Our target is a YlbF family regulator from a Clostridiales bacterium.

The target sequence: MEIMQAAEQLGRAIKESELYRRFESAKSAYENDQTLMGYLGEYQADKKTLERAGQMEEVDTHLVDTLNERIDELYKLVTENPVYIEYVGAQEAVNRLMEEVNIKITHTITGRMPCSHGCADCASCHHEHE

The starting nanobody, numbered sequentially like the target: QVQLQESGGGLVQAGGSLRLSCAASGHIVKLFIYGWFRQAPGKEREFVGAITWRDGRTSYADSVKDRFTISRDNAKNTVYLEMNNLKPEDTAVYYCAAASGFPLDASDPDEYEYWGQGTQVTVSS

The predicted pose of the binder on its target:
Amino acid sequence: MEIMQAAEQLGRAIKESELYRRFESAKSAYENDQTLMGYLGEYQADKKTLERAGQMEEVDTHLVDTLNERIDELYKLVTENPVYIEYVGAQEAVNRLMEEVNIKITHTITGRMPCSHGCADCASCHHEHE
Amino acid sequence: QVQLQESGGGLVQAGGSLRLSCAASGHIVKLFIYGWFRQAPGKEREFVGAITWRDGRTSYADSVKDRFTISRDNAKNTVYLEMNNLKPEDTAVYYCAAASGFPLDASDPDEYEYWGQGTQVTVSS
């Protein structure tokens, strides 16, 4: 099998996986959630206002405190939203899949398996297999 | 102007421990995520771990999981990287990074707005 053909088959398998479909669904849900997009827009506007306030000769500490309280509330509203949480989780799962794929490729080429932690089940944790 | 200052780097024997600190100052917008990255000579910058300010949730690269711990002191605007069971492979310049936004991928350096100058960690065999 040609190297580039194998790479294409791998890419197709990843794209068709349940894990990657979860990611695409989560991304779409996030990007189409009008409530979240509203919070993000308000957050960015408040952040810009706060940055300008900090550049003034005399910093209005009441304004700064008020805006930071609102920003903290918006951060909570976004980060506790199930749609955001699912998108972050799905991204993390894709990242782990890609790392596992890289580990598998490396092991197949070299006969070595990277040691991360908890080596009880990993015979190749020793540096002698460099 | 936002400044991140790493400290606590140095030379340590393999198997040893070291604690890095990152003190944040000058920010008028709250910083909601802090990350640790490292770069060894001739290698690309690598994610080490991150902590979210609000809930203290941490994430780690698999290569350091169970050996490294990230913690925060919100009153001091400081994050820590506790490194245990250090290996020569951990030798690198360690960078603190931070952002005020909503991280979708904490391991992506492009998610971070502010960076420290770095502190050298050298692990001898």

Every structure here comes from a model, and every effect on binding is predicted from it rather than measured.

We begin in CDR1 with Val29→Leu + Lys30→Tyr, which is predicted to destabilize the complex greatly. The binder's Val29 rests against target Lys47 and Leu50, whereas leucine keeps only Leu50. The new tyrosine settles on Lys47, and the binder's Ile28 loses target Gly54 and Val64, suggesting that the larger pair unsettles the loop. The starting design remains our reference.

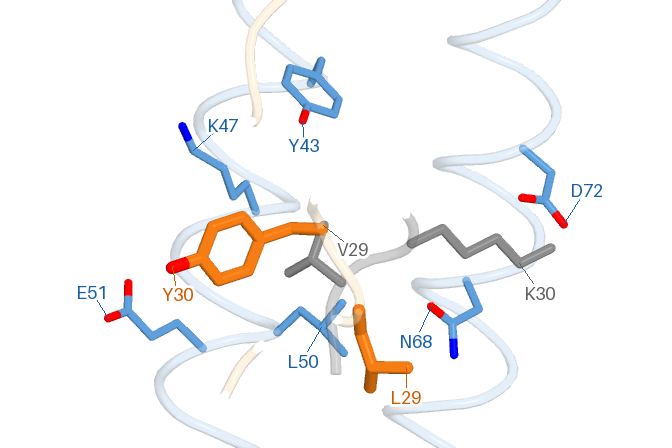
Val29→Leu + Lys30→Tyr near target Lys47, Leu50 and Asp72, with old side chains gray, new ones orange and target residues blue. In every panel, a dashed line is a polar contact in that particular model; some don't hold up in repeat predictions, and the text doesn't count them.

If the binder takes on Val29→Ile + Pro103→Glu, its engagement will likely be impaired. Isoleucine keeps valine's contacts. In CDR3, however, glutamate loses the backbone hydrogen bond that proline makes to target Tyr84, and the binder's Phe102 comes away from that tyrosine too, a plausible source of the cost.

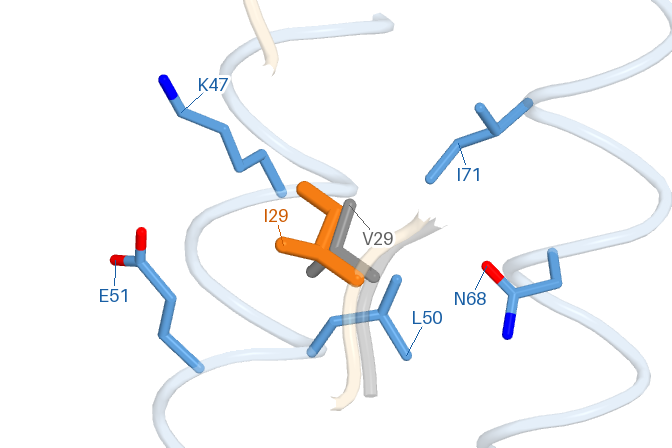
Val29→Ile beside target Lys47 and Leu50.

The Ile28→Met + Val29→Ile form is expected to grip far less tightly. Ile28 lies against target Leu50, Gly54 and Val64, with a backbone hydrogen bond to Asn68. Methionine keeps only Leu50 and picks up Lys47, while Ile29 has no stable contact. Both edits preserve hydrophobicity, so shape probably matters here.

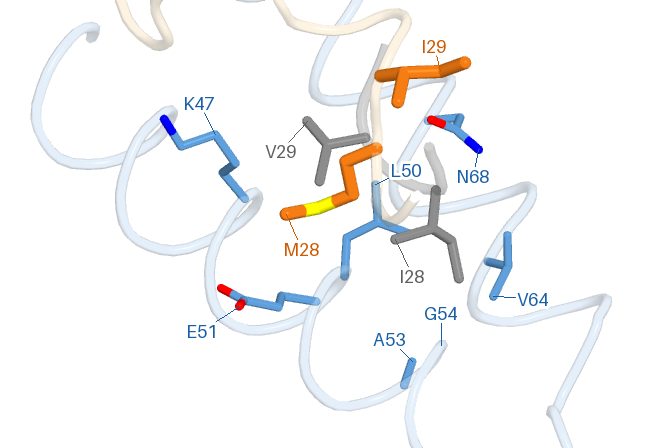
Ile28→Met + Val29→Ile with target Lys47, Leu50, Gly54, Val64 and Asn68.

Next, Phe32→Trp + Phe102→Asn is predicted to weaken binding severely. The model cannot place this variant reliably, so we reason from the reference. There, the binder's Phe32 touches target Tyr43, Ile71 and Tyr75, and Phe102 nestles among Leu40, Tyr43, Tyr75, Val78, Thr79 and Tyr84. A small polar asparagine seems ill suited to that hydrophobic site, though tryptophan may also crowd its surroundings.

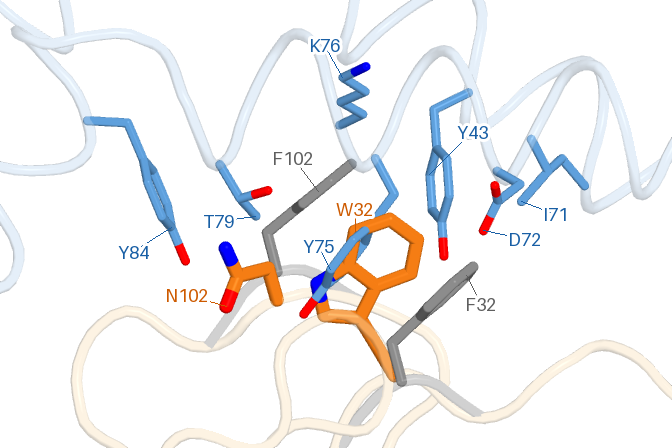
Phe32→Trp + Phe102→Asn laid onto the reference pose, near target Tyr43, Tyr75 and Tyr84.

For Ser100→Val + Leu104→Gly, the computed outcome is a much less stable complex, again without a trustworthy pose. Valine lacks the hydroxyl with which Ser100 can hydrogen-bond to target Lys47. Glycine removes the side chain that lies against target Tyr30, Tyr84 and Tyr87. Either CDR3 loss could be responsible.

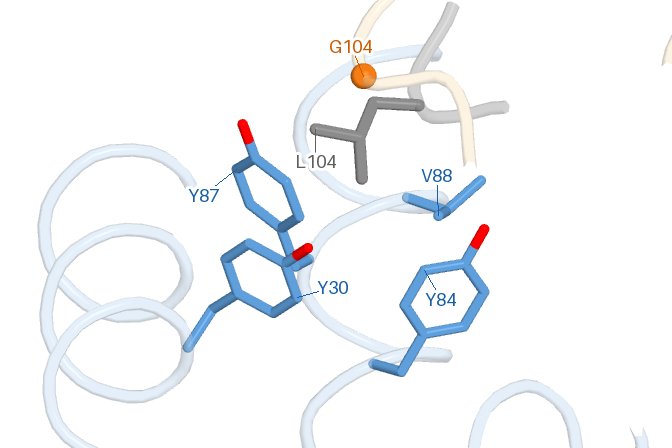
Leu104→Gly beside target Tyr30, Tyr84 and Tyr87.

With Lys30→Pro + Glu113→Asp, engagement will likely be badly impaired, and the placement is too uncertain to read. In the reference, Lys30 only grazes target Asn68 and Asp72, while Glu113 forms a salt bridge with Lys47. Proline might distort CDR1, or the shorter acid might fall short of its partner.

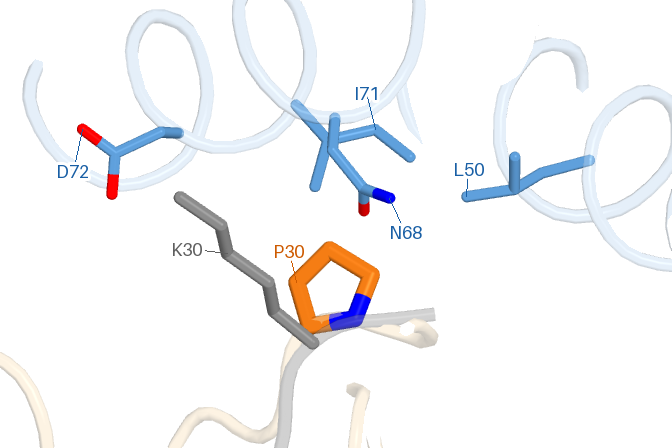
Lys30→Pro laid onto the reference pose, near target Asn68 and Asp72.

The Phe32→Trp + Phe102→Ser form is also modelled to grip far less tightly, with no dependable pose. Serine, like asparagine, would leave Phe102's hydrophobic site largely empty. But both variants carry Trp32, so we cannot separate the missing ring from the enlarged one.

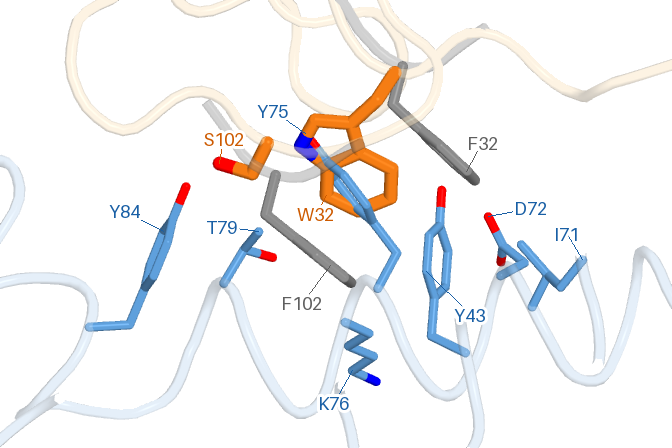
Phe32→Trp + Phe102→Ser laid onto the reference pose, near target Tyr43, Tyr75 and Tyr84.

In our computations, Lys30→Arg + Asp105→Tyr weakens binding. Arginine reaches target Asn68 and forms a salt bridge with Asp72. In CDR3, tyrosine lies against target Gln91 and Asn95 but loses aspartate's hydrogen bond to Asn95. Perhaps that bond is worth more than the gains; certainly a new salt bridge does not guarantee a better prediction.

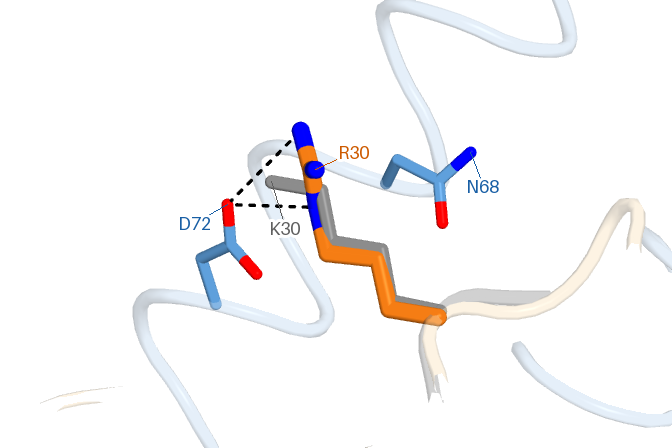
Lys30→Arg beside target Asn68 and Asp72.

Now take Phe32→Leu + Ser107→Arg, which is predicted to stabilize the complex. Leucine keeps target Tyr75 while giving up Tyr43 and Ile71. In CDR3, Ser107 merely brushes Asn95, whereas arginine leans on it and forms salt bridges with target Glu92 and Glu99, despite the like charge of Arg96 nearby. Pairing with those acids is a plausible explanation, although neither edit is tested alone. This variant becomes the reference.

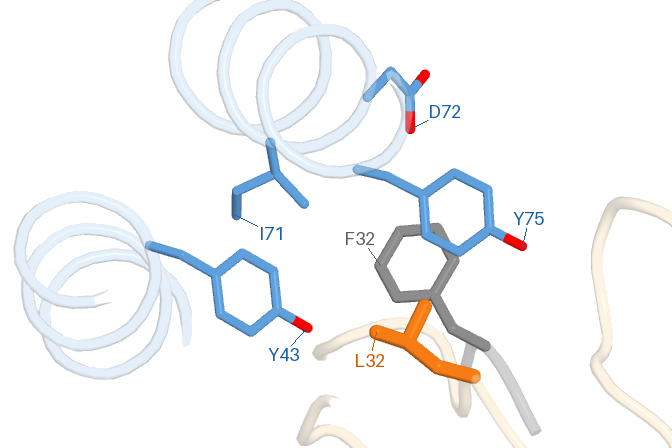
Phe32→Leu with target Tyr43, Ile71 and Tyr75.

If we add Ile28→Lys + Asp105→Gly, engagement will likely be greatly impaired. Ile28 now rests on target Leu50, Glu51 and Gly54, and lysine retains only Gly54. Glycine loses both Gln91 and the hydrogen bond to Asn95. Both loops give up contacts, and the reference stands.

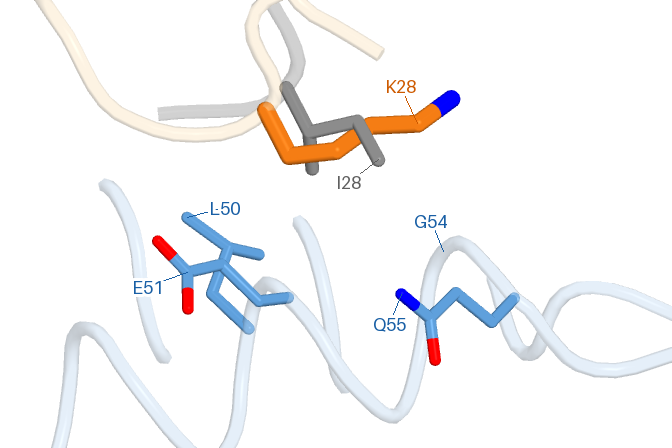
Ile28→Lys near target Leu50, Glu51 and Gly54.

The Leu104→Ile + Ala106→Tyr form is expected to grip more tightly. Isoleucine keeps target Tyr30, Tyr84 and Tyr87 and adds Gln91. Tyrosine reaches target Val88, where alanine has no lasting contact, and the binder's Ser59 gains a hydrogen bond to Glu92. Together the edits seem to cover this helix more fully, and we carry both into the new reference.

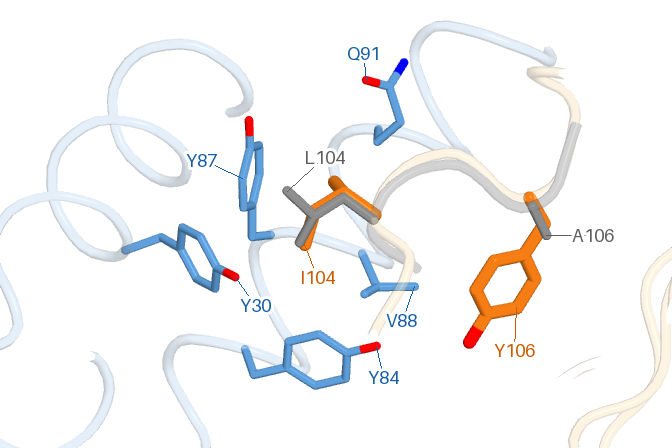
Leu104→Ile + Ala106→Tyr with target Tyr30, Tyr84, Tyr87, Val88 and Gln91.

Staying in CDR3, Gly101→Asn + Pro103→Val is predicted to strengthen binding. Glycine hardly reaches target Tyr43, while asparagine hydrogen-bonds to Gln44 and Lys47. Valine preserves the backbone bond to Tyr84 that glutamate lost. The new polar contacts may outweigh the loss of the salt bridge from the binder's Glu113 to Lys47. This is now our reference.

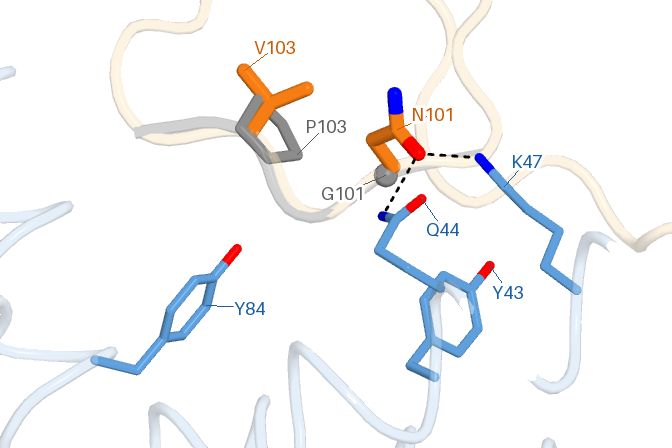
Gly101→Asn + Pro103→Val with target Tyr43, Gln44, Lys47 and Tyr84.

The computed outcome of Val29→Ile + Asn101→Leu is a less stable complex. Leucine trades the hydrogen bonds to target Gln44 and Lys47 for packing on Tyr43 and Tyr75 and a backbone bond to Tyr43. The pose shifts: Ile29 loses steady contact, the binder's Leu32 leaves Tyr75, and Ser100 loses its own backbone bond to Tyr43. The added packing seems to come at the expense of existing contacts.

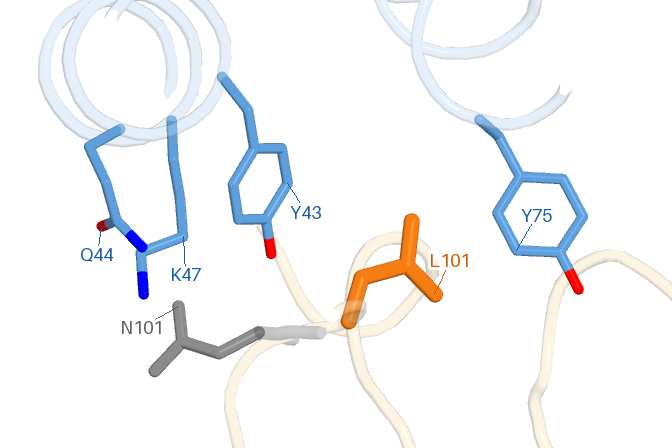
Asn101→Leu among target Tyr43, Gln44, Lys47 and Tyr75.

With Arg54→Lys + Asp55→Asn in CDR2, engagement will likely be about the same. Lysine keeps arginine's salt bridge to target Asp72 and its contact with Tyr75. Asparagine adds a hydrogen bond to Tyr75, which aspartate scarcely touches. With no clear predicted gain, we keep the reference.

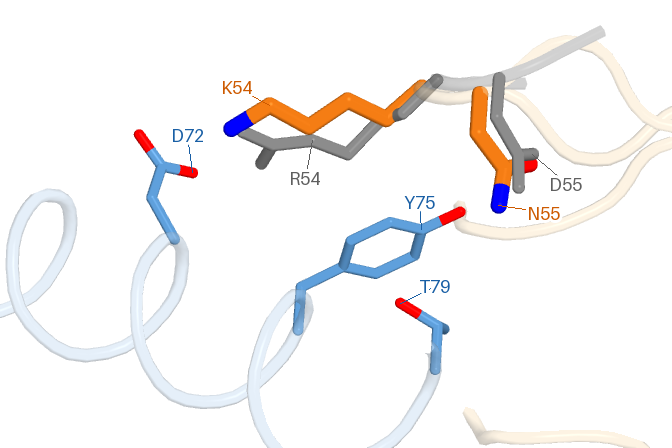
Arg54→Lys + Asp55→Asn beside target Asp72 and Tyr75.

The Arg54→Lys + Ser100→Asp form is modelled to grip about as tightly as the reference. This time lysine keeps target Tyr75 but loses the bridge to Asp72. Aspartate retains the backbone bond to Tyr43 and forms a salt bridge with Lys47, yet sits near the like charge of Glu51. Gains and losses may cancel, and we adopt neither edit.

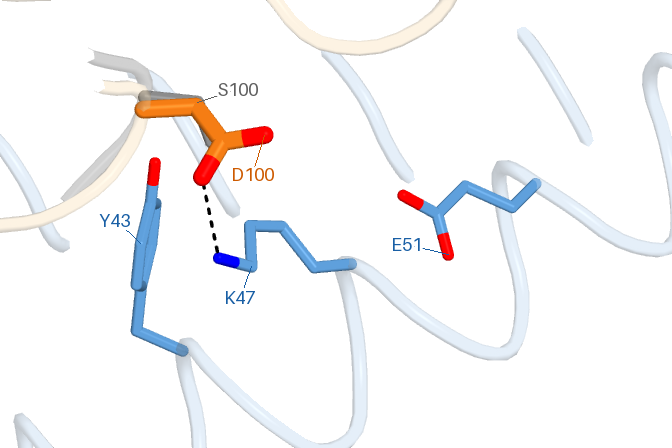
Ser100→Asp with target Tyr43, Lys47 and Glu51.

The best design therefore carries Phe32→Leu + Gly101→Asn + Pro103→Val + Leu104→Ile + Ala106→Tyr + Ser107→Arg. It is predicted to bind far better than the start, with a confidently modelled interface.

Its sequence is: QVQLQESGGGLVQAGGSLRLSCAASGHIVKLLIYGWFRQAPGKEREFVGAITWRDGRTSYADSVKDRFTISRDNAKNTVYLEMNNLKPEDTAVYYCAAASNFVIDYRDPDEYEYWGQGTQVTVSS

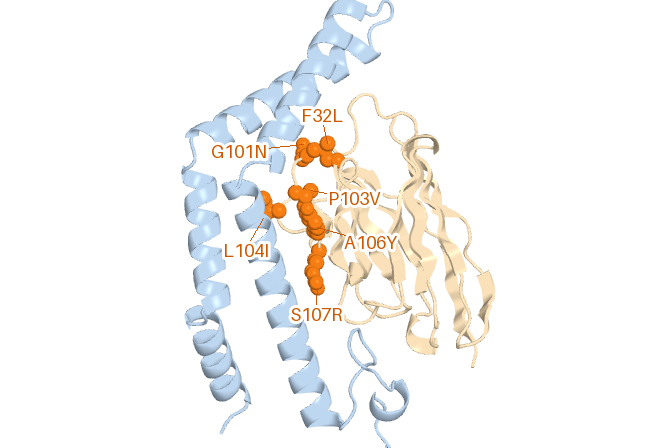
The whole final complex, with the target pale blue, the binder pale orange and side chains that differ from the start as orange spheres.

So what does this target want? Remembering that every edit came paired, the predictions favor a CDR3 with a hydrophobic center: Phe102 among target Leu40, Tyr43, Tyr75, Val78 and Tyr84, a branched aliphatic residue at 104 against Tyr30, Tyr84 and Tyr87, and tyrosine at 106 on Val88. Position 103 should keep its backbone bond to Tyr84, as proline and valine do.

Around that center, they favor polar partners: serine or possibly aspartate at 100 for target Lys47, asparagine at 101 for Gln44 and Lys47, aspartate at 105 for Asn95, and arginine at 107 for Glu92 and Glu99. Outside CDR3, they favor Ile28 and Val29 against target Leu50, leucine at 32 against Tyr75, and arginine or lysine at 54 near Asp72.

The predictions argue against variants that replace Ile28 or enlarge Val29, combine tryptophan at 32 with a small polar residue at 102, put glycine at 104 or 105, or give up the hydrogen bonds at 101 and 105 for extra bulk.